# Side-chain swaps in a minibinder against a Rikenellaceae nucleoside phosphorylase domain

The target is a nucleoside phosphorylase domain-containing protein from Rikenellaceae.

Target sequence, possibly one domain of the protein: MNPTLAILTATELEQRPLRASLDHLSSRFSLVWHVGGMGAGATAESVMRLVHNHRPAWLVQAGIAGTLSEEVEVTESVLVASDYQADLGAWRPETERFEPFTVAESAVVRCPYTSPLETSFRTVAARSVNCACSPLIPHGAAMVETMEGAAFFRACQNAGVPFLQLRTISNRVGEPRDQWRIPEALDQLSQDLYRLVTMLSDYPL

Starting minibinder, 72 residues: MKEYSEEEIIQMLKNVIEYYKEKFSETEEKIRNADGKMKRSLKKHLQFLKAQFDWGLFLIALEYQRLIQRLQ

A model of the two together, with the target as the first chain:
Amino acid sequence: MNPTLAILTATELEQRPLRASLDHLSSRFSLVWHVGGMGAGATAESVMRLVHNHRPAWLVQAGIAGTLSEEVEVTESVLVASDYQADLGAWRPETERFEPFTVAESAVVRCPYTSPLETSFRTVAARSVNCACSPLIPHGAAMVETMEGAAFFRACQNAGVPFLQLRTISNRVGEPRDQWRIPEALDQLSQDLYRLVTMLSDYPL
Amino acid sequence: MKEYSEEEIIQMLKNVIEYYKEKFSETEEKIRNADGKMKRSLKKHLQFLKAQFDWGLFLIALEYQRLIQRLQ
């Protein structure tokens, strides 16, 4: 019996081309697909559902992301080595400043599974936000930004299931949405997810 | 990591709801009474409060999941 690999995306738009691309990998894994919705709560529910219903050997989050860095280009795919919820802090209306909470409340969650893959994929630090105020938040060492990654990492860590987050850059953070290169990013994501899943059948767990 | 009882998780949920209910109401009142730049800044404040609340609920959901796992 093939091990189960569960693939989670936030949207159907992101998932549809991936299903077409990976259709032929069923000889290596029993693939389970789930569209979880955006945000931390939806992500937690999705991980808990996938773990309860399928007991997967791998949970893989796939999707697009915004880049915060000149080093990571639009349409480039990355594995996320660490993630944290970046929008936890006090907004001071009088001074119009964001003051992040202490590290304890927004602690970085590290993915221990990226290290053997570093010769095949660029690995980066990421941040997650639930609100549309991301330009107001200092990004520190984070190179990419999503809406689901920190919640995914924490939920998978809590469930004790091996996990990876693969992101393909659709835009630079701050760009107007009509300039986002979503079709190109999804095309590249499809190819790189195929490559990643192929490599996972030989992964040294 | 500290293991929380069901009673502690329920109390954590009540505390989070009570705190943010007060903060939402307080901030919404300030927004109604403000104009111009201050009104826009208070709306940003409310956005961050909502993000804090959502994340708080997320963390409590994880503690509930841990409790369920211990009872199996």

Every complex here is modelled, and every binding outcome is a prediction from those models, not a measurement.

## Around target Trp91, Asp87 and Asn158

Step 1 is F48H. Binder Phe48, on the second helix, sits against target Asp87, Trp91, Phe98, Cys133, Leu136 and Ile137. The swap yields a binder predicted to grip the target far less firmly than the starting design, which remains the baseline, meaning the best design so far.

His48 keeps only target Trp91 and Phe98, and binder Lys44 loses target Leu136. A smaller, more polar ring is probably a poor match for this largely greasy pocket. New hydrogen bonds from binder Asp54 and Gln69 to the target backbone do not make up for it.

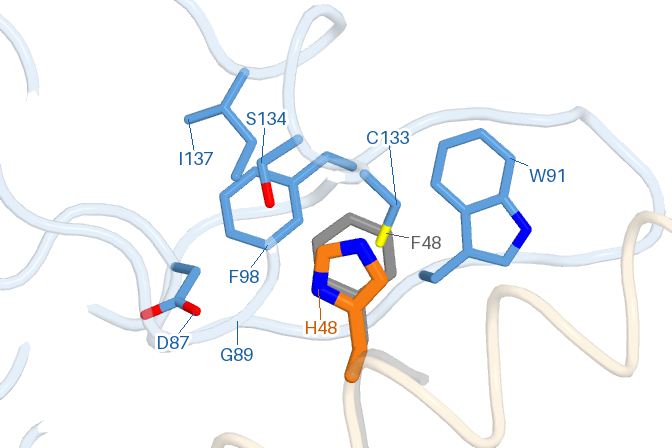
F48H near target Trp91, Phe98, Cys133 and Ile137, with the old side chain in gray, the new one in orange and target residues in blue. Dashes in these pictures mark polar contacts in a single prediction; the discussion ignores those that don't recur across predictions.

Step 2 is L62G. Binder Leu62 rests on target Arg154, Ala155 and Asn158, and its backbone hydrogen-bonds to Asn158. What L62G does, basically, is reduce predicted binding sharply, so leucine stays.

Gly62 only grazes Asn158, and binder Arg66 loses its contact with that residue. Removing the side chain likely leaves a gap against the target helix, and glycine may also loosen the binder's own helix.

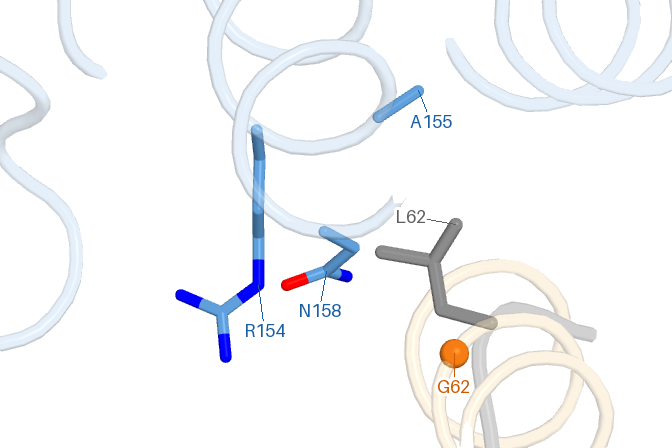
L62G beside target Arg154, Ala155 and Asn158.

Step 3 is K44V. Binder Lys44 lies against target Trp91 and Leu136. With this swap, the binder ends up binding better in the prediction, and Val44 joins the baseline.

Valine touches the same partners, while binder Gln47 picks up target Cys133 and binder Phe48 picks up target Cys131. An uncharged side chain plausibly suits this hydrophobic patch better than lysine and lets its neighbours settle in.

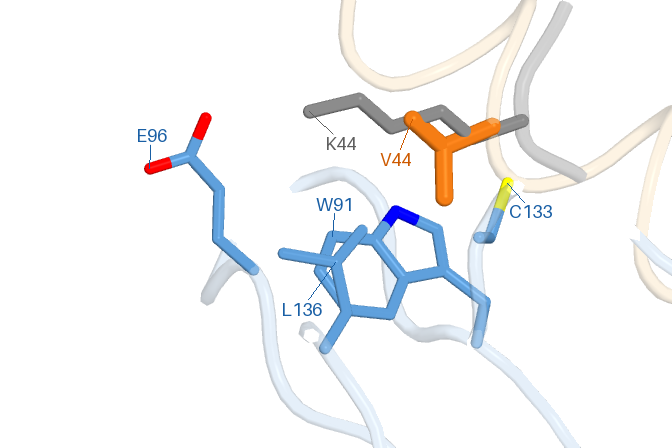
K44V with target Trp91, Glu96, Cys133 and Leu136.

Step 4 is A51S. Binder Ala51 touches target Asp87. The binder bearing A51S is predicted to perform like the baseline, and the swap is not kept.

Ser51 hydrogen-bonds to Asp87, but binder Gln47 leaves target Cys133, and binder Trp55 loses a hydrogen bond to the backbone of target Glu105. The new bond may simply be offset by these losses and by the cost of stripping water from polar groups.

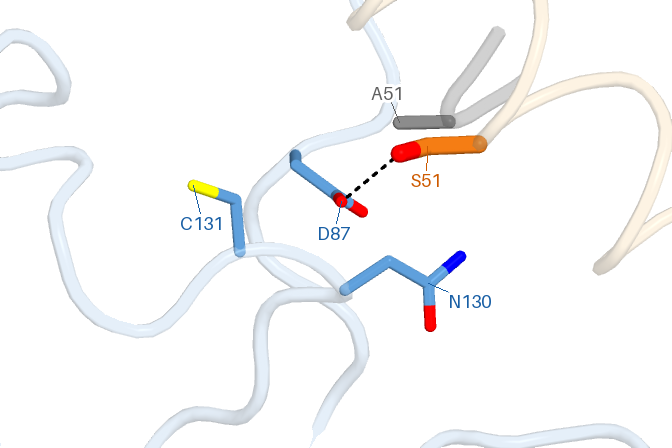
A51S next to target Asp87, Asn130 and Cys131.

## The target loops at Glu105 and Pro93

Step 5 is L59I. Binder Leu59 leans on target Glu105. The swap yields a binder expected to grip just as firmly as the baseline, so Leu59 stays. Isoleucine makes the same contact, which suggests that the position of the branch matters little here.

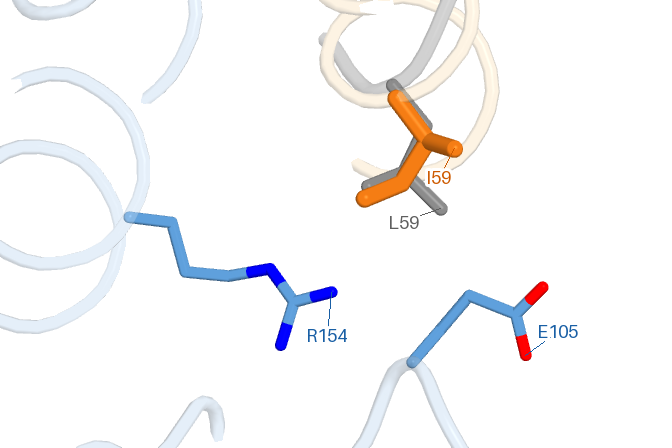
L59I beside target Glu105 and Arg154.

Step 6, L59W, puts a large aromatic ring in place of that same leucine against target Glu105. What it does is leave predicted binding as it was, and the baseline is unchanged.

Trp59 reaches target Arg154 as well as Glu105. Both are flexible, charged side chains, so covering more of them probably buys little.

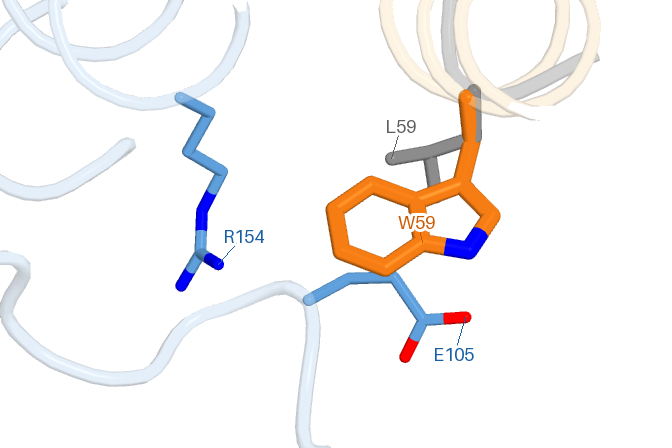
L59W with target Glu105 and Arg154.

Step 7 is M38N. Binder Met38 lies over Pro93 and Glu94 in a target loop. As for this swap, the binder ends up with worse predicted binding, so methionine stays.

Asn38 makes no lasting contact with the target, and binder Trp55 loses its bond to the target Glu105 backbone. Asparagine is likely too short and polar to replace methionine against the proline ring.

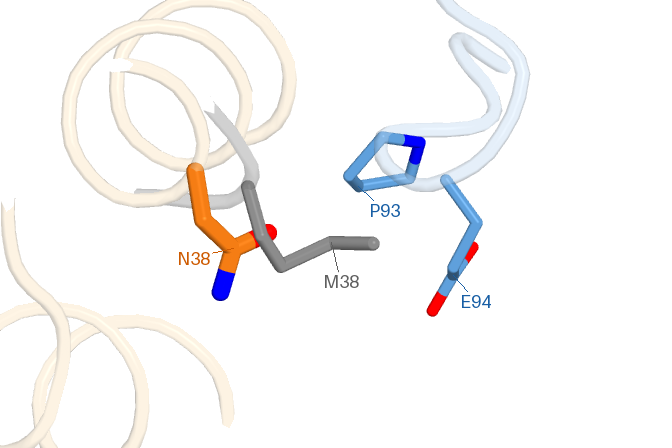
M38N near target Pro93 and Glu94.

## The target helices and the pocket by Leu88

Step 8 is W55M. Binder Trp55 spans target Ala40, Gln85, Leu88, Ala150, Ala151 and Arg154, and hydrogen-bonds to the Glu105 backbone. The binder bearing W55M is predicted to underperform the baseline and is set aside.

Met55 holds on to just Gln85 and Leu88. Methionine is hydrophobic, but it apparently cannot fill the space out to the target helices, and its side chain has no hydrogen-bond donor.

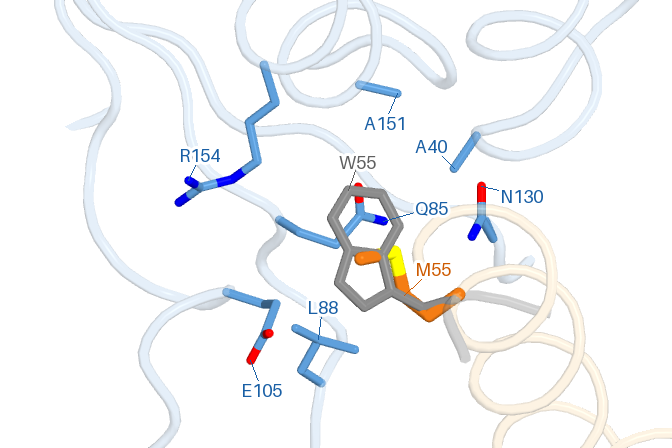
W55M among target Ala40, Gln85, Leu88, Glu105, Ala151 and Arg154.

Step 9 is L62I. In the current baseline, binder Leu62 rests on target Ala155. The swap yields a binder modelled as gripping just as firmly, and leucine is retained.

Ile62 also meets Ala155, although the bond from binder Trp55 to target Glu105 drops out. Read alongside the glycine result, this suggests that the site needs some hydrophobic bulk but is relaxed about its exact shape.

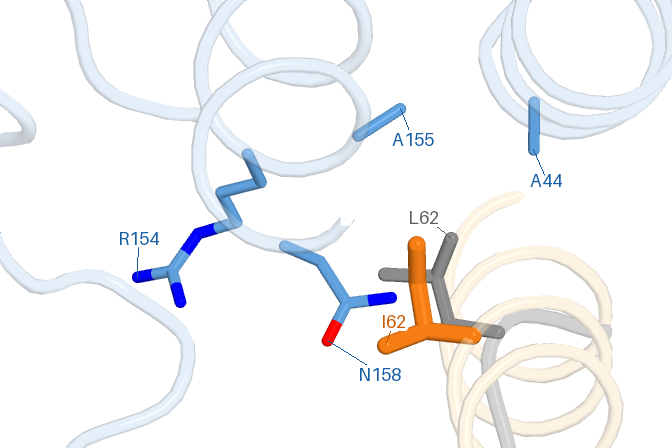
L62I with target Ala44, Arg154, Ala155 and Asn158.

Step 10 is A61G. Binder Ala61 only brushes target Met48. Basically, the swap leaves computed binding where it was, so alanine stays. Gly61 has no consistent target contact, and the lost methyl group was probably contributing little. Glycine is thus tolerated right next to a position where it was costly.

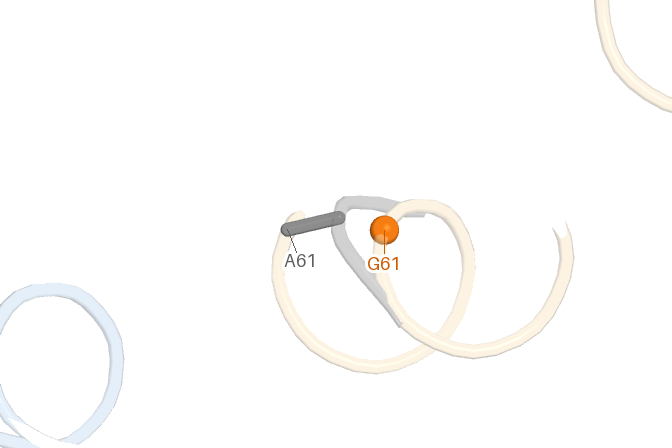
A61G, with no target residue close enough to be drawn.

## Across the target's Trp91 patch and Leu88 pocket

Step 11 is V44Y. Binder Val44 contacts target Trp91 and Leu136. As for V44Y, the binder is predicted to bind about as well as before, and valine carries on.

Tyr44 touches the same residues despite its size. Since valine and tyrosine fare alike, the earlier gain may owe more to removing lysine than to valine's particular shape.

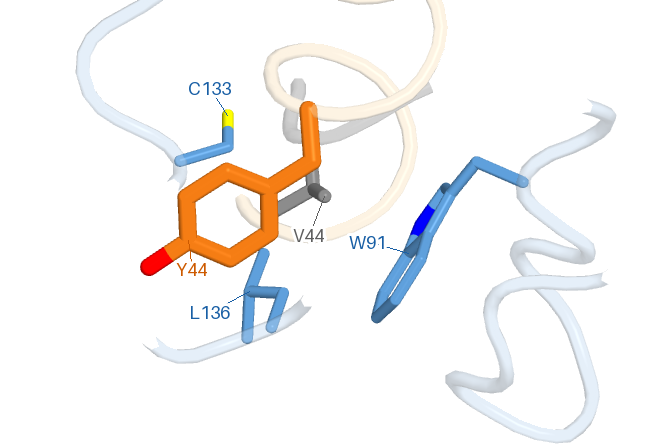
V44Y beside target Trp91, Cys133 and Leu136.

Step 12 is F48M. Binder Phe48 now nestles among target Asp87, Trp91, Phe98, Cys131, Cys133 and Ile137. The binder bearing F48M underperforms the baseline in the prediction, so phenylalanine stays.

The methionine keeps most of the pocket but loses Asp87 and Cys131. Binder Gln47, Ala51 and Trp55 also lose their links to target Cys133, Asp87 and Glu105, respectively. Histidine offers a ring and methionine offers hydrophobicity, but this pocket seems to want both together.

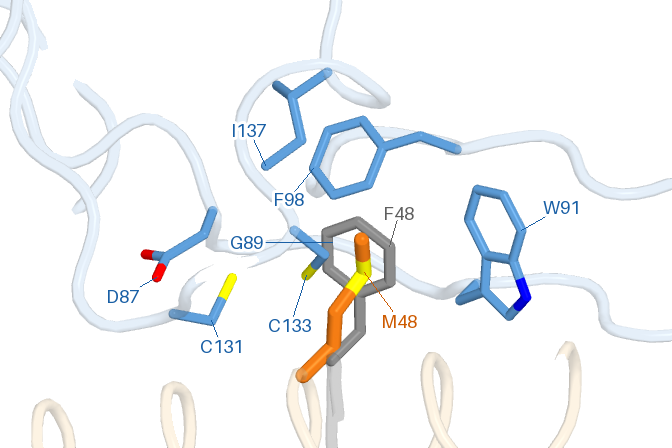
F48M among target Asp87, Trp91, Phe98, Cys131, Cys133 and Ile137.

Step 13 is W55L. Binder Trp55 bridges from target Gln85 and Leu88 to Ala40, Ala150, Ala151 and Arg154, with its hydrogen bond to Glu105. The swap yields a binder expected to grip far less firmly than the baseline, and it is dropped.

Leu55 reaches only target Gln85, Asp87 and Leu88. The losses spread along the helix, with binder Met38, His45 and Phe48 no longer packing against target Pro93, Trp91 and Asp87, respectively. The big indole ring may help seat the whole helix.

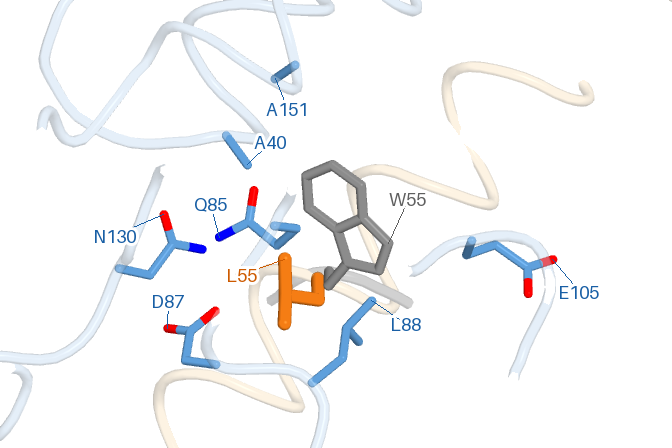
W55L with target Ala40, Gln85, Asp87, Leu88, Glu105 and Ala151.

Step 14 is L42I. Binder Leu42 sits on target Pro93. What L42I does is leave predicted binding unchanged, so leucine remains. Ile42 meets the same proline, and either aliphatic side chain seems enough to cover it.

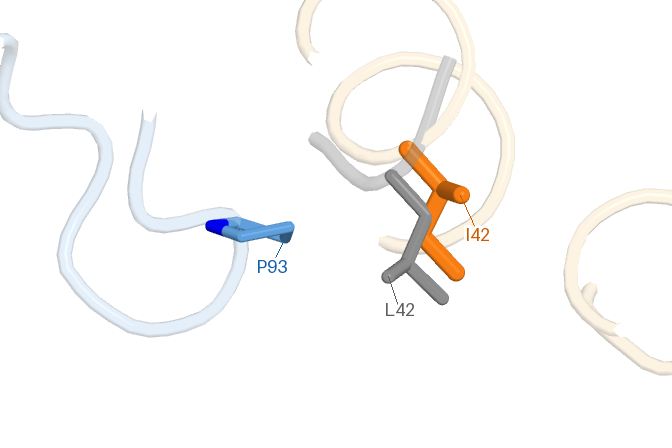
L42I next to target Pro93.

## From target Asp87 to the helix at Ala40

Step 15 is A51V. The methyl group of binder Ala51 lies by target Asp87 and touches it. With A51V, the binder ends up binding better in the model, and Val51 joins Val44 in the baseline.

Valine still contacts Asp87. Binder Phe48 trades target Cys131 for Leu136, the binder Leu62 backbone bonds to target Asn158, and binder Gln47 loses target Cys133. Valine may fill space that alanine and serine leave open, though these mixed contact changes do not clearly explain the gain.

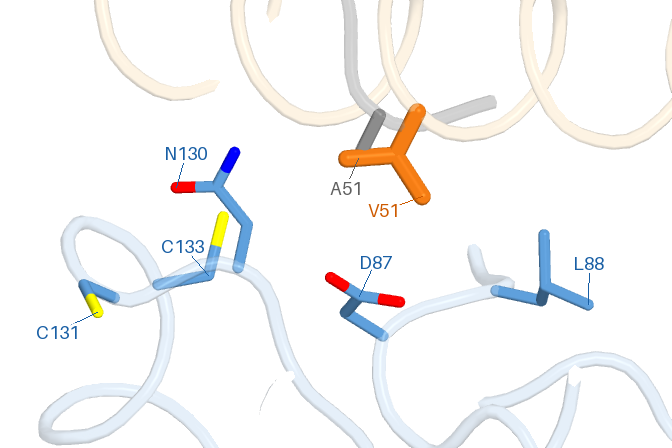
A51V near target Asp87, Leu88, Asn130, Cys131 and Cys133.

Step 16 is L59N. Binder Leu59 still leans on target Glu105. The binder bearing L59N is predicted to perform like the new baseline, and the swap is not carried forward.

Asn59 keeps the contact and adds a hydrogen bond to Glu105, while binder Trp55 gains a bond to target Gln85 and loses touch with Ala150. Aliphatic, aromatic and polar residues all fare alike at position 59, as you might expect at a partly exposed rim.

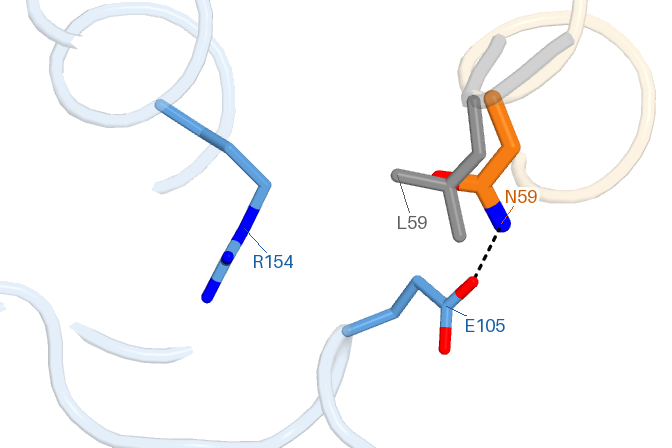
L59N beside target Glu105 and Arg154.

Step 17 is W55L, with Val51 now in place. Here binder Trp55 touches target Ala40, Gln85, Leu88, Ala150 and Ala151. The swap yields a binder whose predicted grip is far weaker than the baseline's, so tryptophan stays.

Leu55 keeps only Gln85 and Leu88, and binder Phe48 loses target Leu136. This baseline shows no Trp55 hydrogen bond to lose, which points to the ring's size and reach as the likely source of its value.

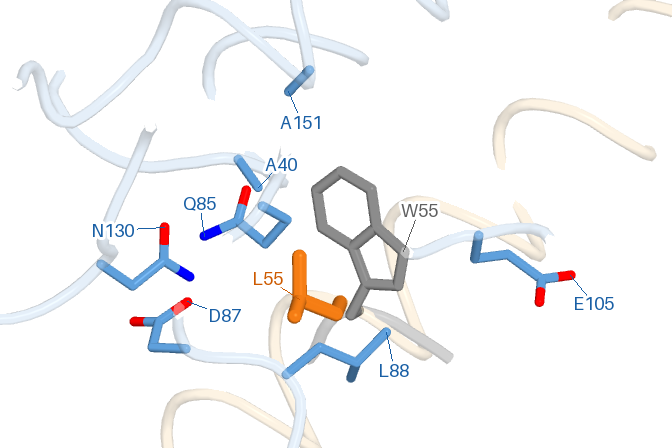
W55L among target Ala40, Gln85, Asp87, Leu88 and Ala151.

Step 18 is F58I. Binder Phe58 lies on target Ala44, Ala151 and Arg154. What F58I does, basically, is boost predicted binding, and Ile58 enters the baseline.

Isoleucine gives up Ala151 and Arg154 and sits on target Ala40, Gly41 and Ala44. Binder Gln47 regains target Cys133 and bonds to the backbone of target Ala132, while binder Phe48 trades target Leu136 back for Cys131. A compact, branched side chain may fit this stretch of small residues better than a ring does, letting the binder helix settle more snugly.

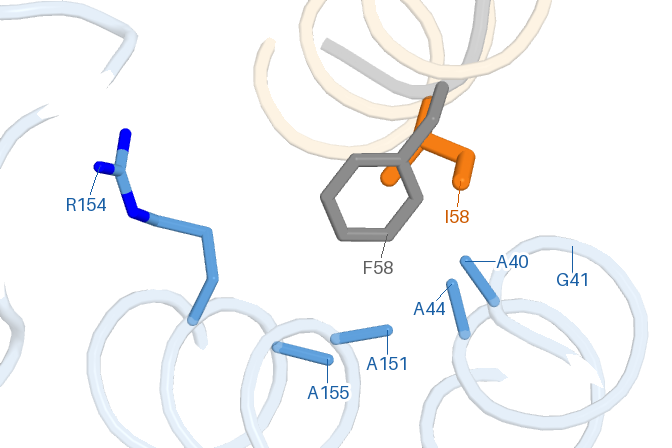
F58I with target Ala40, Gly41, Ala44, Ala151 and Arg154.

## The interface as a whole

The best design carries K44V, A51V and F58I, and it is predicted to bind far better than the start.

Final sequence: MKEYSEEEIIQMLKNVIEYYKEKFSETEEKIRNADGKMKRSLKVHLQFLKVQFDWGLILIALEYQRLIQRLQ

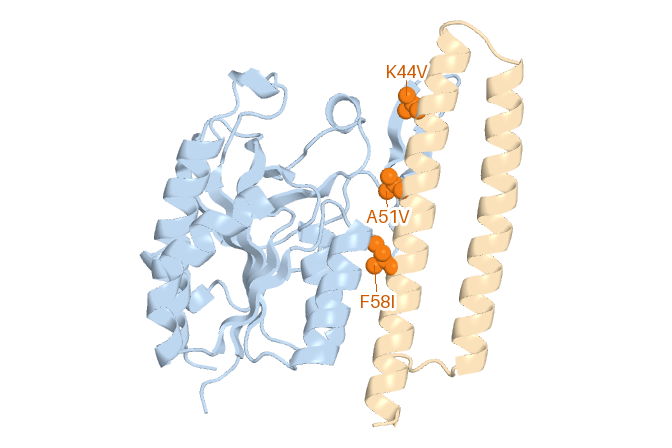
The final complex, with the target in pale blue, the binder in pale orange and the side chains that differ from the start as orange spheres.

The predictions favor a single binder helix anchored by Phe48 and Trp55. Position 48 wants a nonpolar aromatic ring against target Trp91, Phe98, Cys133 and Ile137. Position 55 wants tryptophan's reach from target Gln85 and Leu88 across to Ala40 and Ala151. Hydrophobic support matters toward both ends, with binder Met38 over target Pro93 and leucine or isoleucine at binder position 62 against target Ala155.

Around the anchors, the models favor compact, branched hydrophobic residues: valine at 51 by target Asp87, isoleucine at 58 by target Gly41, and valine at 44 by target Trp91, where tyrosine does about as well. Binder positions 42, 59 and 61 tolerate the swaps tried. Binder Ser41, His45 and Gln52 hydrogen-bond to the target stretch from Gly89 to Pro93, but their importance is untested.

The predictions argue against shrinking Trp55, replacing Phe48 with histidine or methionine, putting asparagine at 38 or glycine at 62, and keeping lysine at 44. Added hydrogen bonds from positions 51 and 59 bring no predicted gain, so well-fitted nonpolar packing looks like the better bet on this surface.